An arginine on a strand of the target, an Agenet domain-containing protein, marked a site where charged side chains lay among hydrophobic ones. The binder was a 120-residue nanobody, numbered sequentially along its chain. All structures were modelled and all effects on binding were predicted from those models, not measured.

Target: MVFRRGDQVEVSSKEDGFAGSYFPATVVSELTKEEYIVQYMTLLKEDKSGPLREIVAPDEIRPVPPEIPATGFNLRDRVDAFANDGWWVGKITGKIGAKYFVRFQSTGDEGAYSLSDLRVHQEYVNGKWVPS

Starting nanobody: QVQLQESGGGLVQAGGSLRLSCAASGSISSFDFLDWDRQAPGKQRELVATITSRGYTEYADSVKGRFTISRDNAKNTVYLQMNSLKPEDTAVYYCNALRARRLRETDFYWGQGTQVTVSS

Structure prediction before any mutation:
Amino acid sequence: MVFRRGDQVEVSSKEDGFAGSYFPATVVSELTKEEYIVQYMTLLKEDKSGPLREIVAPDEIRPVPPEIPATGFNLRDRVDAFANDGWWVGKITGKIGAKYFVRFQSTGDEGAYSLSDLRVHQEYVNGKWVPS
Amino acid sequence: QVQLQESGGGLVQAGGSLRLSCAASGSISSFDFLDWDRQAPGKQRELVATITSRGYTEYADSVKGRFTISRDNAKNTVYLQMNSLKPEDTAVYYCNALRARRLRETDFYWGQGTQVTVSS
């Protein structure tokens, strides 16, 4: 997949504690040898003077996944929860009222999320989106 | 830790030129972004120019065609050549150096600034 200036994308990290997380960003430019400058939509510089920018490799960037409508989730469904300025993969462990409990793959932590903060988890494999 | 010190500011008449320098106390070759920002009285700080570790440059629309950012890694120095200066360019100019990796800022340094005043 080749990205262009202005494309909305998601950026990941393989670092411990970030596996399965994706952070919204916009492509600023393609650099030589398929490196990309991205500007984050949510992450800021430490002095908060503006959005964080990063140079990322092709295996750290993907398109925004297509929306899959969901009216609810079942126990053990894989979901992404929007938290800490990004999407984090986990599994549904329960529901109380309108809140779903999600256990995160990367940290083992558990939290409560409304349906609007959840999306169906998808994998981007060989240029295609697959549900998991 | 890297320290950055700007120089080359001063008073100049409209239409004139200045060259700003930003000397670093250490290597600048590994920073992903080397920037010049400016802040005019009563305004927010704005990005003026950036040069990346790969040589990509980007400029604010207000300075395109008049300003040129460059760097000399051997001298650990970033430059801003400012031509066709206008009174609207009056500001404190700051250089800064950024490395970000794995969704976070890992290193960020910036200088004390240098005043540029453009008289009409």

That arginine, R53, initially formed a salt bridge with binder D35, while binder F33, also in CDR1, packed against target I37, R53 and E54. CDR2 reached target R5, L31 and E35, and CDR3 met target F18, F23 and Y40. Each variant was built on the best design so far, the baseline, and its changes were kept only if it outperformed that design.

## Variant 1

Following T50E and E58Q in CDR2, predicted binding was reduced, and no reliable pose emerged. Binder T50 had grazed target R53, and binder E58 had formed a salt bridge with target R5. Glutamine removed the charge for that bridge, and glutamate may have fitted poorly beside R53, but the effects were not separated.

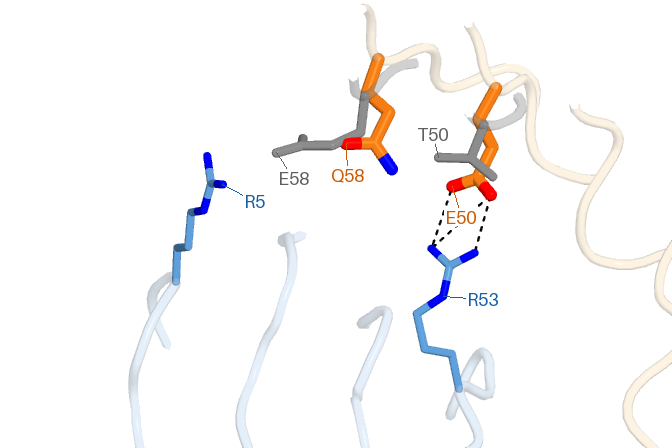
T50E and E58Q near target R5 and R53, with old side chains gray, new ones orange and target residues blue. The close-ups each come from a single predicted structure, whose polar contacts are dashed; a bond that most other predictions lack is treated as absent in the text.

## Variant 2

Benchmarked against the baseline, the variant with D32P and S53L ranked lower for predicted binding. Binder D32 had rested against target I55, which binder S53 only brushed. The new interface was uncertain, although proline could have distorted CDR1 and leucine could have crowded I55.

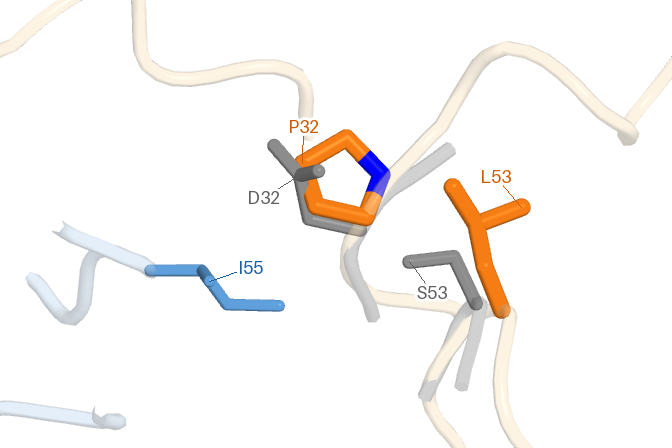
D32P and S53L beside target I55.

## Variant 3

After S53N, L98D and R102K, computed affinity was higher, and this variant became the baseline. Binder L98 had scarcely reached target R53, whereas D98 formed salt bridges with target K45 and R53. Binder K102 paired with target E54 and E60, replacing the arginine's packing against E15 and backbone hydrogen bond to E54. Binder N53 remained marginal at target I55.

Better charge matching plausibly outweighed the loss of hydrogen bonds from binder L103 and E105, though no change was tested alone.

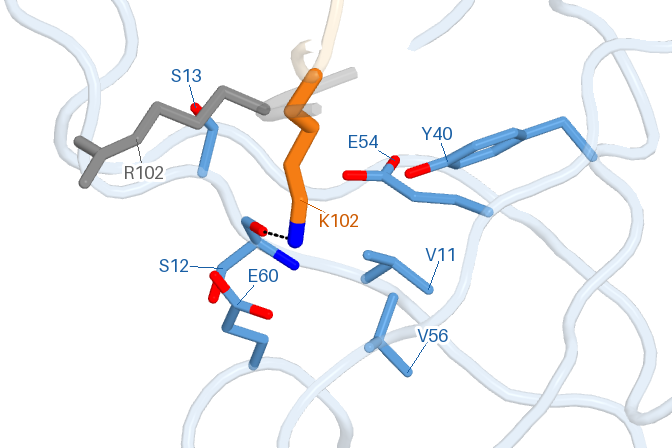
R102K among target residues including Y40, E54 and E60.

## Variant 4

There was reason to expect that T50I and Y56G made binding weaker. In the new baseline, binder T50 hydrogen-bonded to target R53, while binder Y56 hydrogen-bonded to target R5 and covered S29, L31 and I37. Neither replacement side chain could form such bonds, and the nanobody could not be placed confidently.

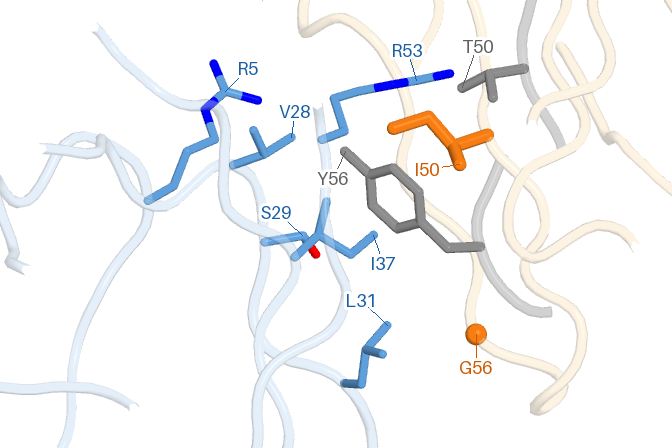
Y56G and T50I with target R5, S29, L31, I37 and R53.

## Variant 5

With F33L, R54A and T106L, modelled binding deteriorated sharply, leaving no dependable pose. Binder F33 had lain across target I37, R53, E54 and I55. Binder R54 had paired with target E35 and leaned on L31 and I55, and binder T106 had met target L52. Lost aromatic packing and a lost salt bridge were both plausible causes.

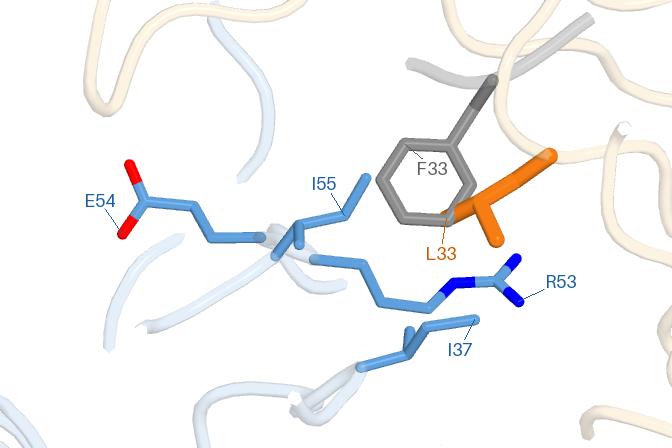
F33L against target I37, R53, E54 and I55.

## Variant 6

The predicted effect of K102R and F108E on binding was a large reduction, with the interface unresolved. Binder K102 had bridged target E54 and E60, and binder F108 had contacted target D47. Because the starting design had accommodated R102, repulsion between the new glutamate and D47 seemed the likelier cause.

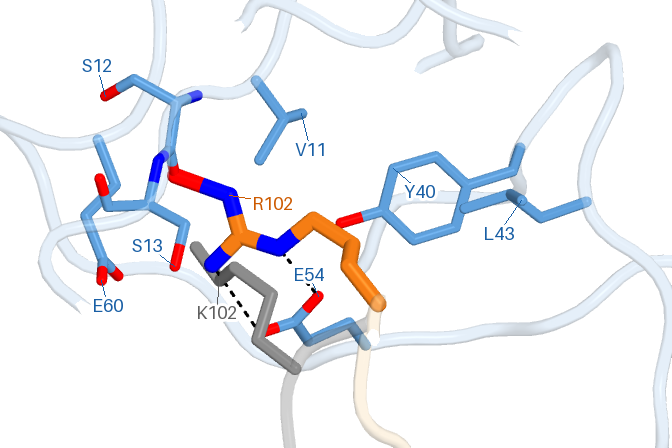
K102R near target Y40, E54 and E60.

## Variant 7

Following F33S and K102S, computed binding was greatly reduced, and the pose was uncertain. Small, neutral serine could presumably replace neither the ring lying over target I37 and I55 nor the charge facing target E54 and E60.

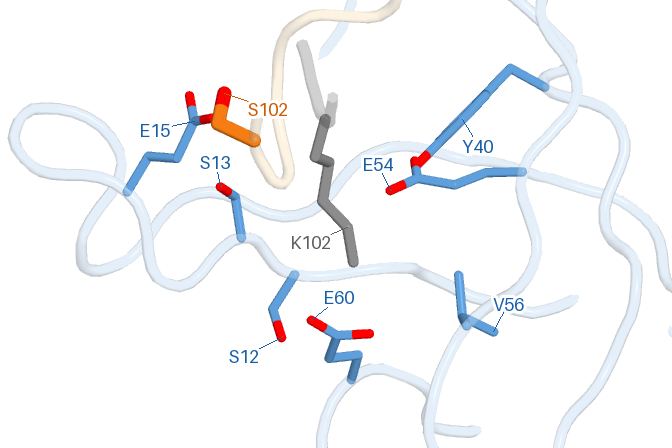
K102S near target E15, E54 and E60, with the variant laid onto the earlier design's pose.

## Variant 8

Compared with the baseline, the F33W and L103I variant ranked far lower for predicted binding. Binder F33 had covered the patch around target I37, and binder L103 had touched target S13, F18 and F23. Both replacements were hydrophobic, suggesting a problem of size or shape, but there was no trustworthy pose to confirm it.

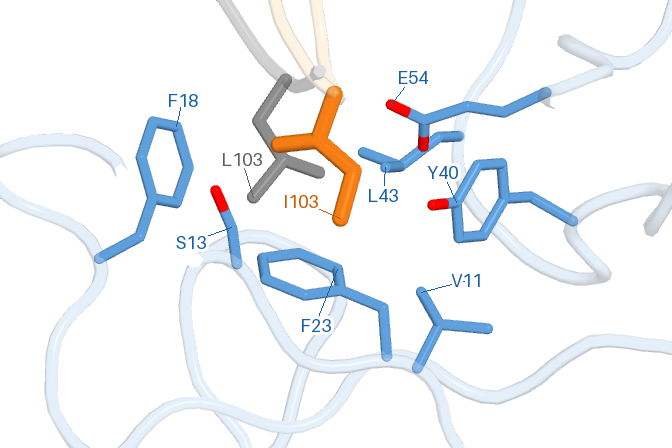
L103I beside target S13, F18 and F23.

## Variant 9

After T50I alone, expected affinity was much lower, and no convincing complex formed. Isoleucine kept threonine's branching but added bulk and lacked the hydroxyl that had bonded to target R53. This isolated change suggested a need for a small polar side chain there.

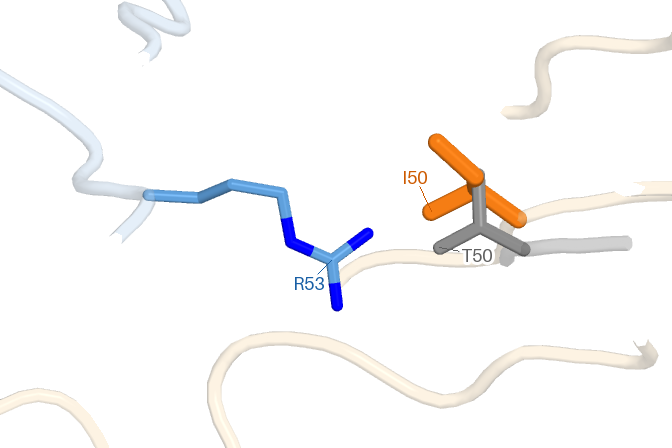
T50I beside target R53.

## Variant 10

A100V and F108V in CDR3 were expected to make binding stronger, and both entered the baseline. Binder V100 retained alanine's contact with target E54, while V108 kept target D47 and added K45. Elsewhere, binder R45 and T106 gained hydrogen bonds to the target backbone at S49 and E46, respectively, although binder L103 left target S13. The valines may have let the loop settle more closely.

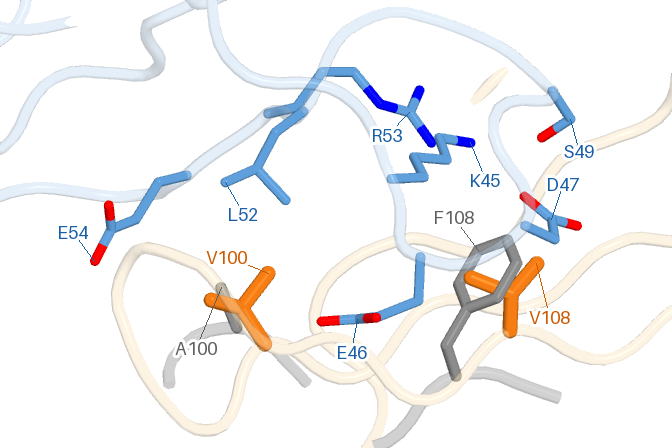
F108V and A100V with target K45, D47 and E54.

## Variant 11

With S30G, Y56G and E105P, predicted binding deteriorated. Binder position 30 had no stable contact before or after. G56 gave up tyrosine's bond to target R5 and nearly all its packing, while P105 lay against target K45 and E46, where glutamate had only grazed E46. Binder T52 and E58 gained contacts, but the hydrogen bonds from binder R45 and T106 disappeared, perhaps because proline reshaped CDR3.

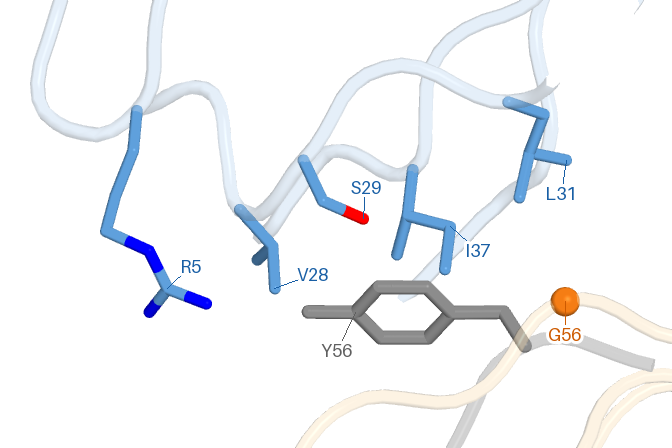
Y56G near target R5, S29, L31 and I37.

## Variant 12

The computed effect of F33Y, R54Y and D98E on binding was a large reduction, without a reliable pose. The changes added a hydroxyl to the ring over target I37, removed the charge paired with target E35, and lengthened the acid bridging target K45 and R53. Any of these could have been responsible.

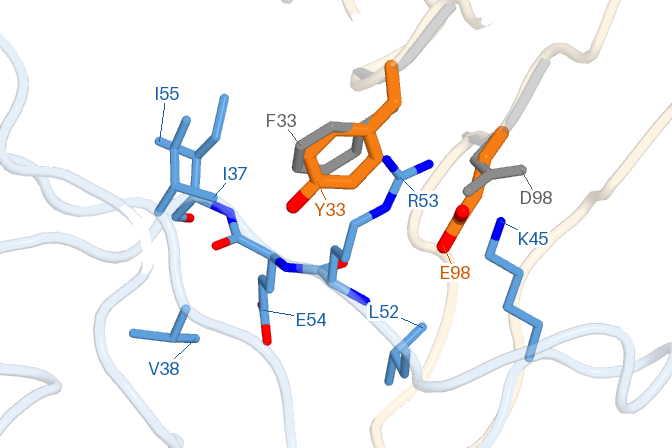
F33Y and D98E near target I37, K45 and R53, with the variant laid onto the earlier design's pose.

## Variant 13

Following Y56G, E58V and T106S, predicted binding was enhanced, and all three were carried forward. Binder Y56 and E58 had both engaged target R5, which now paired with binder framework residue D61. G56 merely brushed target L31, but V58 packed against target V28, and binder T52 against target I37 and I55. Binder S106 kept the bond to the backbone of target E46 but lost contact with L52.

Y56G had also appeared in two poorer variants, so its effect probably depended on the accompanying changes.

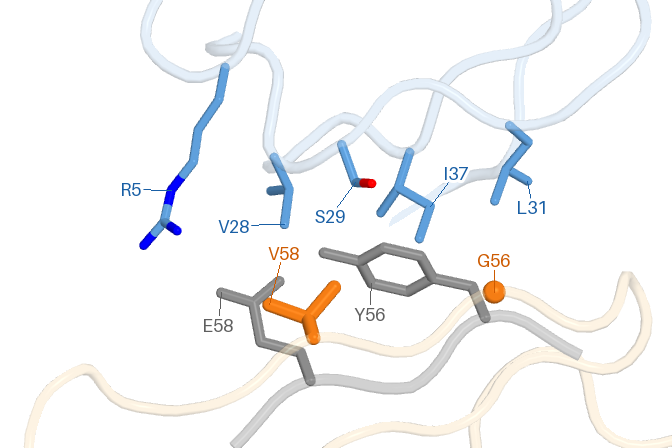
Y56G and E58V with target R5, V28, L31 and I37.

## Variant 14

Benchmarked against the baseline, the Y59F, L103V and R104Y variant ranked about equally for predicted binding and was not kept. Binder F59 lost a marginal contact with target R5. V103 added target E15 to F18, and Y104 added target S13, F18 and Y40 to arginine's F23 and L43. The contacts did not explain why broader packing brought no gain.

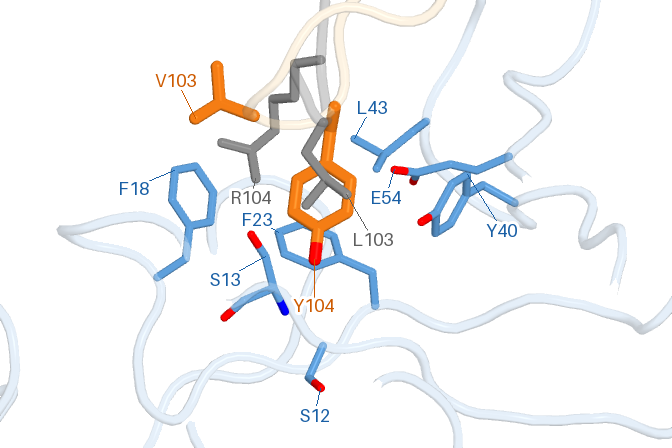
R104Y and L103V among target S13, F18, F23, Y40 and L43.

## Variant 15

After L103G alone, modelled affinity was higher, and the change was retained. Leucine's packing against target F18 gave way to a backbone hydrogen bond with target E15. Binder R104 now reached F18, and binder V100 reached target L52. Glycine probably gave its neighbours room or flexibility to fit better.

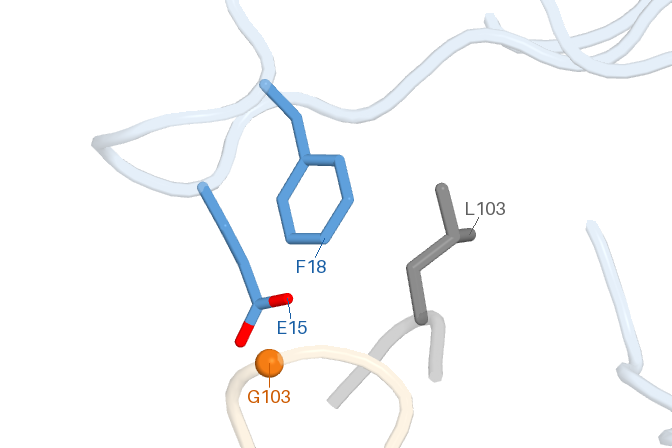
L103G near target E15 and F18, with the old binder laid onto the new pose.

## Variant 16

There was reason to expect that F33G, R104F and S106E made binding far weaker, and no credible pose remained. Glycine removed the ring covering target I37 and I55. Binder R104 had nestled among target F18, F23, Y40, L43 and L52, forming a salt bridge with E54 and hydrogen bonds to Y40 and the S12 backbone, polar links unavailable to phenylalanine. Binder S106 had bonded to the backbone of target E46, whose charge might repel glutamate.

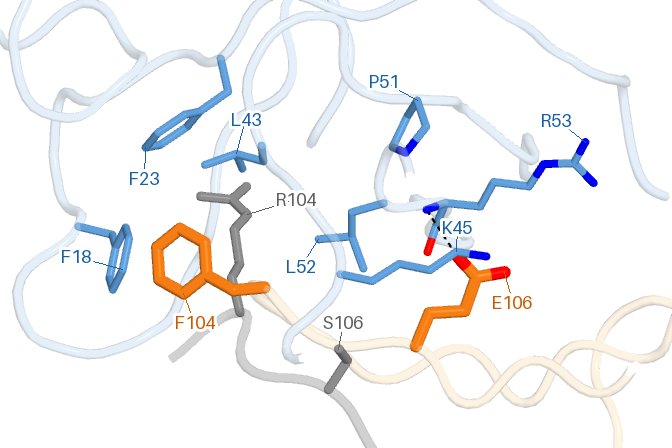
R104F and S106E near target F18, F23, L43, K45 and L52.

## What the predictions favored

Variant 15 was the best design overall, with predicted binding far better than at the start. It carried S53N, Y56G, E58V, L98D, A100V, R102K, L103G, T106S and F108V.

Final nanobody: QVQLQESGGGLVQAGGSLRLSCAASGSISSFDFLDWDRQAPGKQRELVATITNRGGTVYADSVKGRFTISRDNAKNTVYLQMNSLKPEDTAVYYCNADRVRKGRESDVYWGQGTQVTVSS

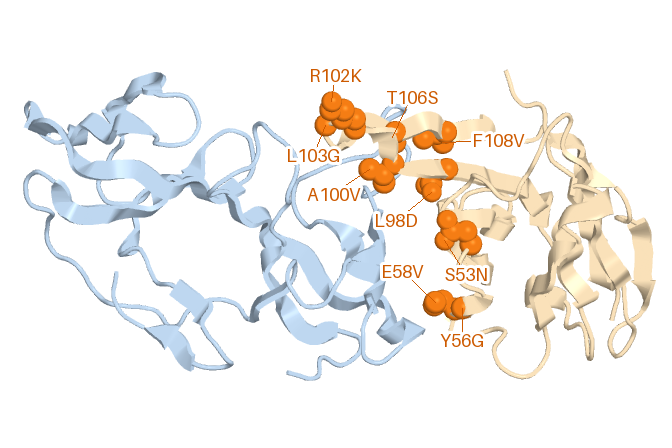
The final complex, with the target pale blue, the binder pale orange and side chains that differ from the start as orange spheres.

The predictions favored surrounding target R53 with phenylalanine at binder position 33, threonine at 50, and aspartates at 35 and 98, the last also pairing with target K45. In CDR3, they favored arginine at 104 against the target's aromatic cluster and E54, with glycine at 103, compact valines at 100 and 108, and a small hydroxyl side chain at 106. Binder R54 and D61 matched the charges of target E35 and R5, while binder T52 and V58 covered hydrophobic strand residues.

The clearest change to avoid was T50I. Every replacement of binder F33, and new glutamates facing target E46 and D47, also accompanied large predicted losses, although always alongside other changes.